# Editing a minibinder against a Corynebacterium DUF218 protein

The target is a DUF218 domain-containing protein from Corynebacterium.

Target sequence: MIRILLHAYRRRRRPSPADSLVILGTAQYDGTPSRQFAARLDHAVGLWEAGVAKHVYPLGGKLPGDRFTEAEVGKRYLVERGVPAEAVTPVPEGNDTQGSYAALVAGHEVGRVIIVTDPNHALRAEILARQAGMDAVASPTQTSPSHFPSAAWWRTLAHEVGGMVVVDVSRVLGEGPADRLEGLLRRLEAGLRPSRRARHDALTDR

Starting binder, the first reference: SAERTRQLRRARRHLRMLLAIAEGLDRLLIRYVRENGVDPEDREAVAQLGRFMRELMAVLRELIAEVNRRLA

All structures and outcomes are computed rather than measured, with each effect judged by comparing predicted interfaces.

## Design 1

Q: Leu63, in the binder's second helix, rests against target Val169, Leu173 and Leu181. Should I expect L63I to leave binding intact, or change it?

A: Expect a change for the worse. The binder can no longer be placed reliably on the target. Isoleucine is also hydrophobic, but branches nearer the backbone, which may suit this patch or the helix less well.

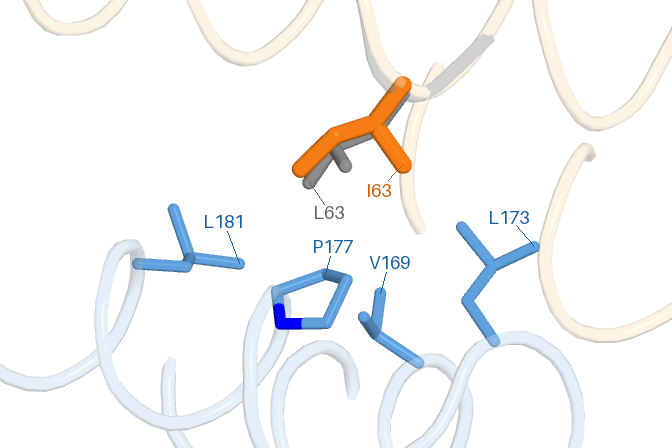
L63I overlaid on the reference pose, with the old side chain gray, the new one orange, and target Val169, Leu173, Pro177 and Leu181 blue. The close-ups each come from a single predicted structure, whose polar contacts are dashed; the text follows the consensus of the predictions, so the two can differ.

## Design 2

Q: In the binder's first helix, Met17 grazes target Val161 and Leu28 has no consistent partner. Are M17I and L28R together likely to strengthen binding?

A: No, they are probably neutral. Binder Ile17 makes no lasting contact and Arg28 only brushes target Pro149, so both positions seem peripheral here.

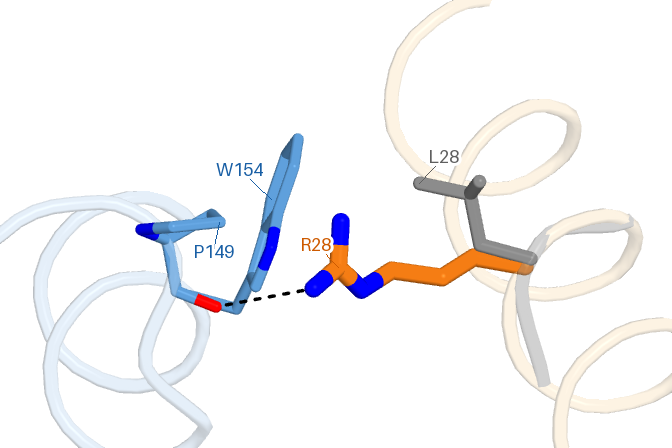
L28R, with target Pro149 and Trp154.

## Design 3

Q: Leu8, early in the binder's first helix, leans on target Val172. Would you expect L8S to destabilise the complex?

A: No, stability likely stays the same. Serine hardly reaches target Val172, and the binder shifts. Its Arg4 loses a hydrogen bond to that valine's backbone, while its Ile21 trades target Val161 for Trp153. The leucine's bulk appears dispensable.

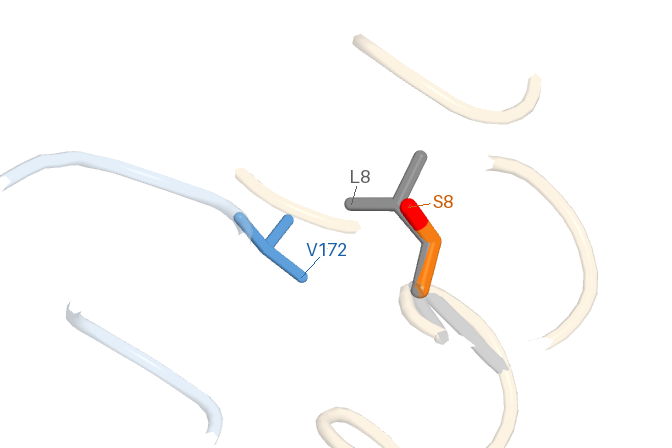
L8S, with target Val172.

## Design 4

Q: Glu62, in the binder's second helix, forms a salt bridge with target Arg180. Can you say whether E62Y raises predicted binding?

A: It doesn't; it lowers it. No dependable pose emerges, so the contacts cannot show whether the lost charge or the added ring is responsible.

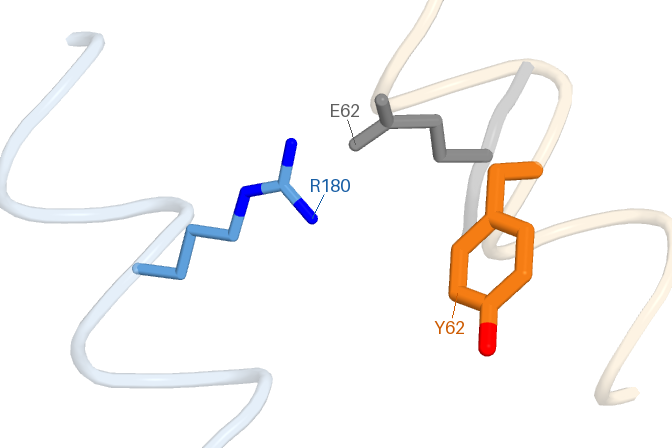
E62Y, with target Arg180.

## Design 5

Q: Binder Leu63 sits among target Val169, Leu173 and Leu181. Should I expect L63V to preserve binding, or change it?

A: Expect it to worsen, with no trustworthy placement of the binder. Valine is shorter than leucine and shares isoleucine's early branch. Both results suggest that shape matters here as well as hydrophobicity.

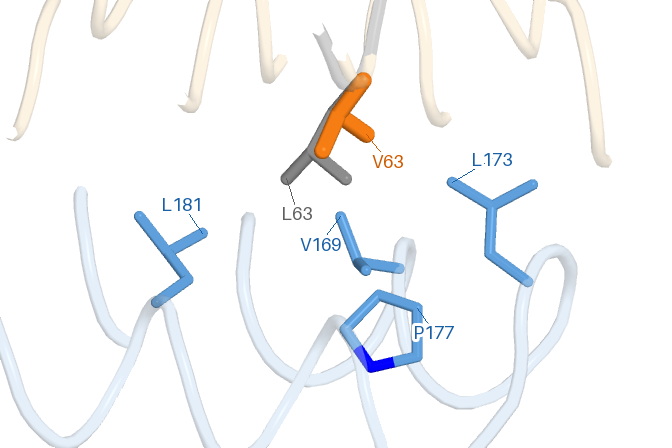
L63V overlaid on the reference pose, with target Val169, Leu173, Pro177 and Leu181.

## Design 6

Q: Binder Met17 only skims target Val161. Is M17Q likely to strengthen binding?

A: No, it is probably neutral. Glutamine finds no regular partner, and a shift takes binder Ile21 off target Val161. With both polar and hydrophobic replacements tolerated, this position seems to contribute little.

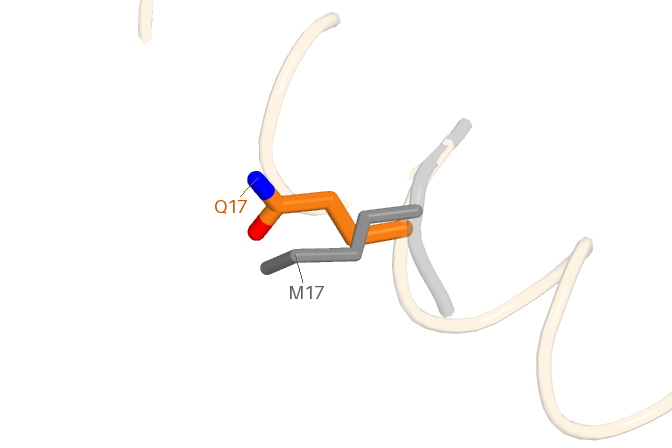
M17Q, with no target residue close enough to draw.

## Design 7

Q: Asp39, in the binder's connecting loop, makes a salt bridge with target Arg40. Would you expect D39S to destabilise the complex?

A: No, stability is likely unchanged. The bridge disappears and the binder moves, parting its Ile21 from target Val161 and its Leu60 from target Leu181. The charge pair may be worth little, as is common when water competes for the charges.

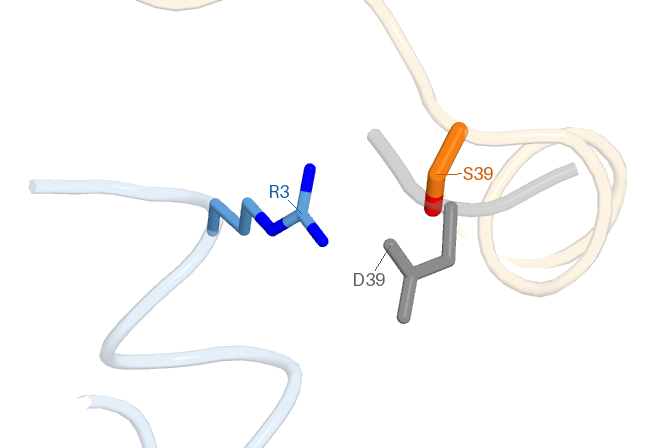
D39S, with target Arg3.

## Design 8

Q: Binder Glu62 pairs with target Arg180. Does E62Q raise predicted binding?

A: It doesn't; predicted binding is flat, and the starting binder remains the reference. In a shifted pose, glutamine just reaches target Arg180. Since the charge can go, the penalty for E62Y more plausibly comes from the bulky ring.

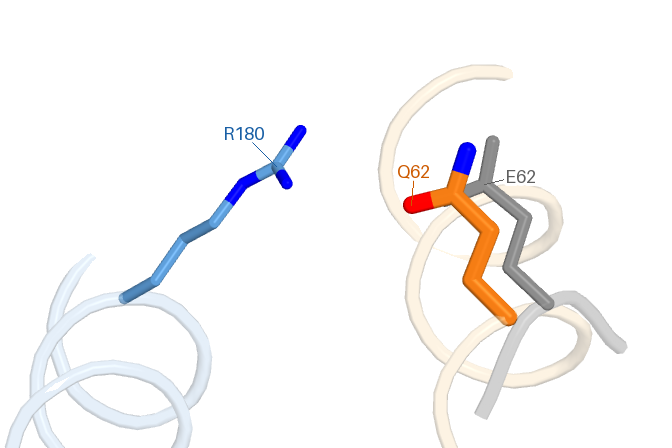
E62Q, with target Arg180.

## Design 9

Q: Val59, in the binder's second helix, touches target Leu184. Should I expect V59Y to leave binding intact, or change it?

A: Expect a change for the better, making this design the reference. Tyrosine lies against target Arg180, Leu181 and Leu184 and hydrogen-bonds to the backbone of target Pro177.

The binder resettles, losing the salt bridge from its Glu62, the packing of its Leu60 against target Leu181, and that of its Leu63 against target Val169. A broad ring with an anchoring hydroxyl probably outweighs those losses.

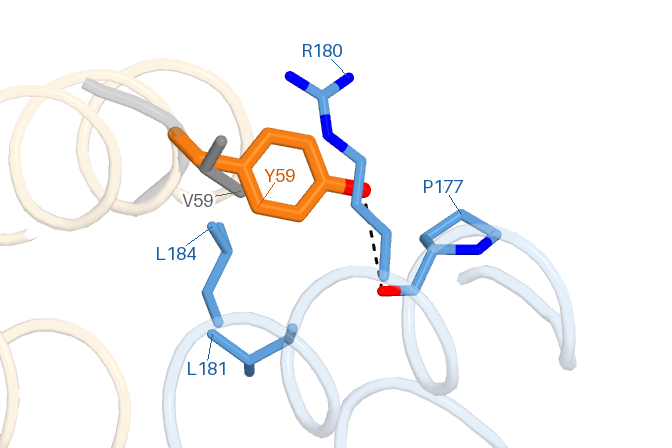
V59Y, with target Pro177, Arg180, Leu181 and Leu184.

## Design 10

Q: Arg10, in the binder's first helix, forms a salt bridge with target Asp168 but lies near the positive target Arg171. Is R10N likely to strengthen binding?

A: No, it is probably neutral. The pose adjusts, and asparagine only grazes target Asp168. Losing an attraction and a repulsion together may roughly cancel out.

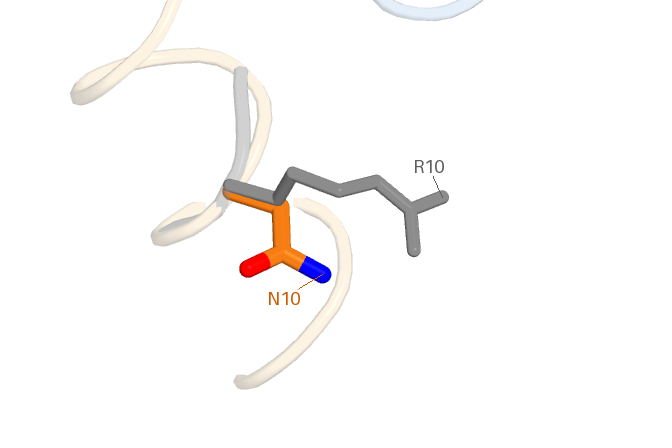
R10N, with no target residue near enough to show.

## Design 11

Q: Tyr32, late in the binder's first helix, lightly brushes target Thr143, Ser144 and Pro145. Would you expect Y32D to destabilise the complex?

A: No, stability likely holds. Aspartate has no steady partner. As the binder shifts, its Leu18 gains contact with target Val161 and its Met53 leaves target Leu188. The ring's glancing contacts apparently add little.

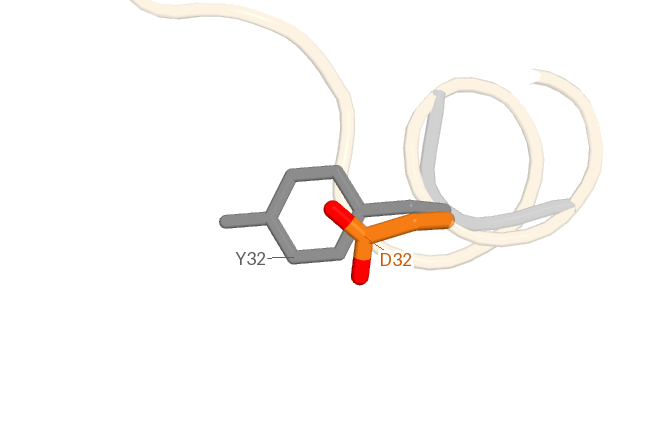
Y32D, with no target residue close enough to draw.

## Design 12

Q: Phe52, in the binder's second helix, lies against target Arg187 and Leu188. Can you say whether F52T raises predicted binding?

A: It does, and F52T joins V59Y in the reference. In an adjusted pose, threonine keeps both contacts and adds a hydrogen bond to target Arg187. A small side chain with both a hydroxyl and a methyl may suit this half-charged, half-hydrophobic spot better than a large ring.

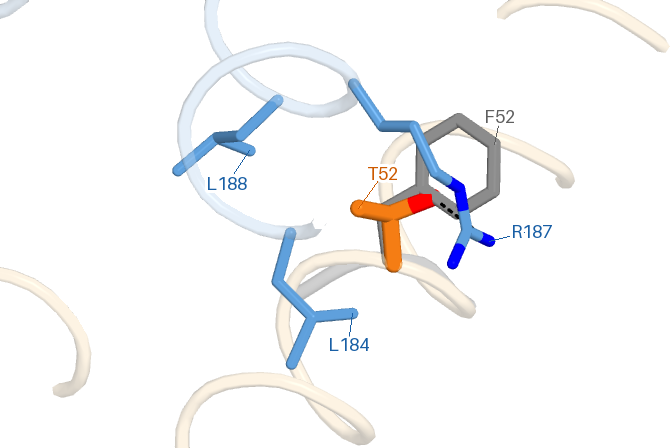
F52T, with target Leu184, Arg187 and Leu188.

## Design 13

Q: Binder Leu28 now rests on target Phe148. Should I expect L28A to leave binding intact, or change it?

A: Expect it to stay intact; the edit is not carried forward from this design. The pose shifts and alanine scarcely reaches target Phe148, suggesting that leucine's hold on this loop residue is not essential.

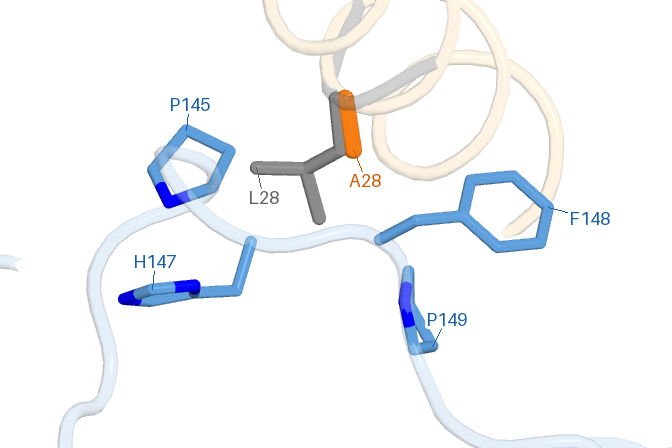
L28A, with target Pro145, His147, Phe148 and Pro149.

## Design 14

Q: In the binder's second helix, Leu60 grazes target Leu181. Binder Arg70 hydrogen-bonds to the backbone of target Val172 and lies along target Leu173. Are L60K and R70Q together likely to strengthen binding?

A: No, they probably weaken it greatly. Lysine still grazes target Leu181, while glutamine loses the hydrogen bond and most of the packing. The binder shifts, bringing its Leu56 against target Leu184 and its Leu63 against target Val169, without making up the loss.

Glutamine may be too short to replace arginine, or lysine's charge may sit poorly near a hydrophobic surface. Neither edit is tested alone.

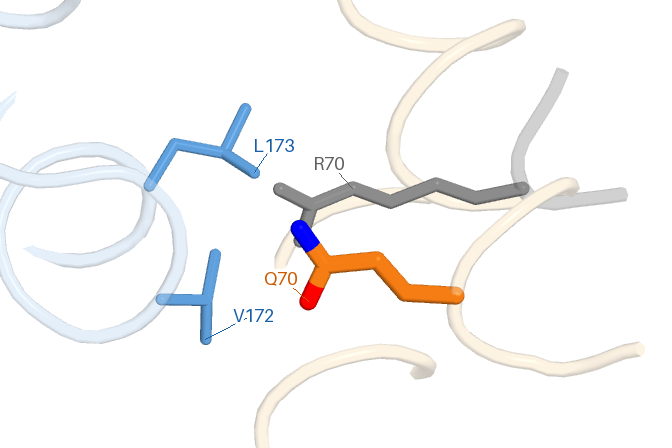
R70Q, with target Val172 and Leu173.

## Design 15

Q: Binder Leu28 contacts target Phe148, and Met53, in the binder's second helix, contacts target Leu188. Would you expect L28A with M53I to destabilise the complex?

A: No, the complex is likely stabilised, and both edits enter the reference. Alanine skims target Phe148 and Trp154, and isoleucine skims target Leu188. In the shifted pose, binder Leu25 settles against target Phe148, while binder Leu63 leaves target Leu181.

L28A alone is neutral, so the gain presumably needs M53I, by itself or in combination. More compact side chains may let the binder seat better, though the contacts offer no clear explanation.

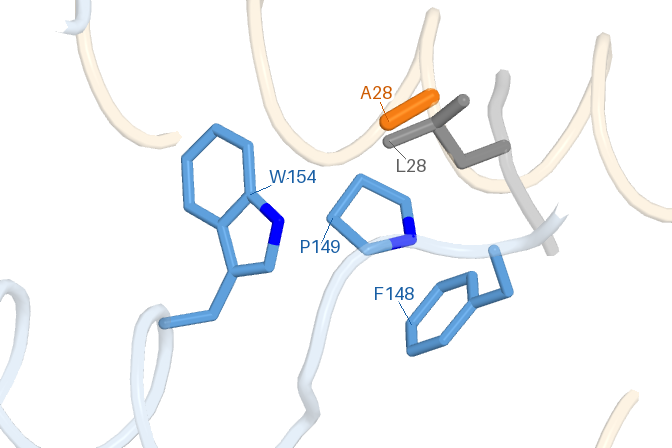
L28A, with target Phe148, Pro149 and Trp154.

## Design 16

Q: Ala11, in the binder's first helix, sits against target Asp168 and Val172. Does A11Y raise predicted binding?

A: It doesn't; predicted binding falls sharply. Tyrosine touches the same residues, but binder Arg4 loses its hydrogen bonds to the backbone of target Arg171 and Val172, along with its packing on that valine. The ring probably props this end of the helix away from the target.

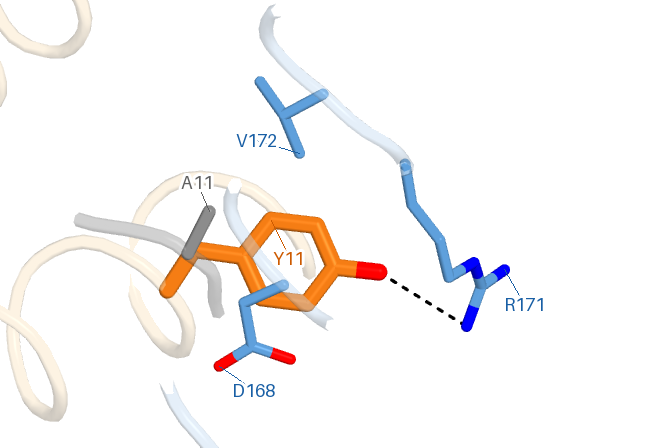
A11Y, with target Asp168, Arg171 and Val172.

## Design 17

Q: Arg31, in the binder's first helix, has no consistent target contact. Should I expect R31E to leave binding intact, or change it?

A: Expect it to stay intact, so the reference stands. Glutamate finds no partner either, which probably explains why reversing the charge matters so little.

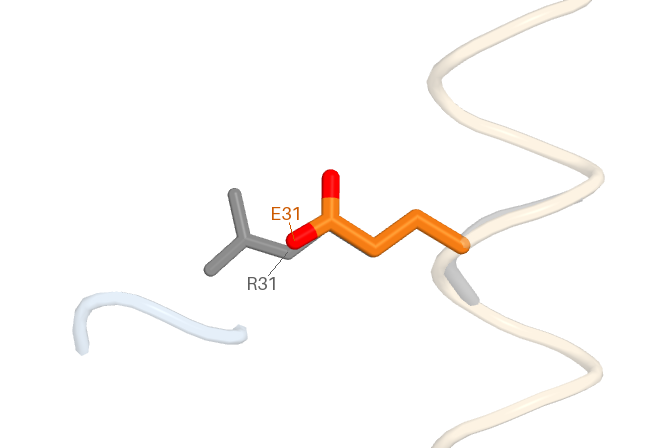
R31E, with no target residue near enough to show.

## What the predictions favor

Design 15 is the best overall. It carries L28A, F52T, M53I and V59Y, has a confidently modelled interface, and is predicted to bind far better than the starting binder.

Final sequence: SAERTRQLRRARRHLRMLLAIAEGLDRALIRYVRENGVDPEDREAVAQLGRTIRELMAYLRELIAEVNRRLA

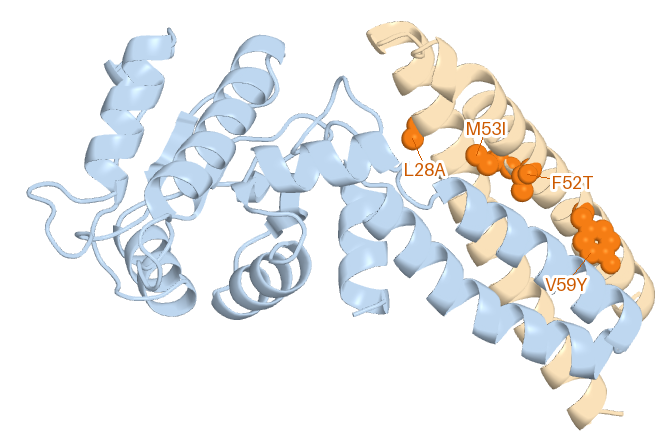
The whole final complex, with the target pale blue, the binder pale orange and side chains that differ from the start as orange spheres.

The predictions favor a hydrophobic face spread across both binder helices. On the first, binder Leu15, Leu18, Ile21 and Leu25 cover a target surface that includes Phe148, Trp154, Val161, Val165 and Val169. On the second, binder Leu56 meets target Leu185, and binder Leu63 meets target Leu173. Leucine is preferred at 63 over isoleucine or valine.

Where the target mixes arginines with leucines, partly polar side chains do well. Tyrosine at binder position 59 both packs and reaches the target backbone. Threonine is favored over phenylalanine at 52, although its hydrogen bond is absent from the final model. Alanine at 28 and isoleucine at 53 are favored as a pair. Near the binder's ends, its Arg4 and Arg70 hydrogen-bond to the backbone around target Val172, and binder position 11 appears to need a small residue.

The predictions argue against tyrosine at binder positions 11 or 62, and against combining lysine at 60 with glutamine at 70. Binder positions 8, 10, 17, 31, 32 and 39 tolerate the replacements tried, and none of the salt bridges tested appears essential on its own.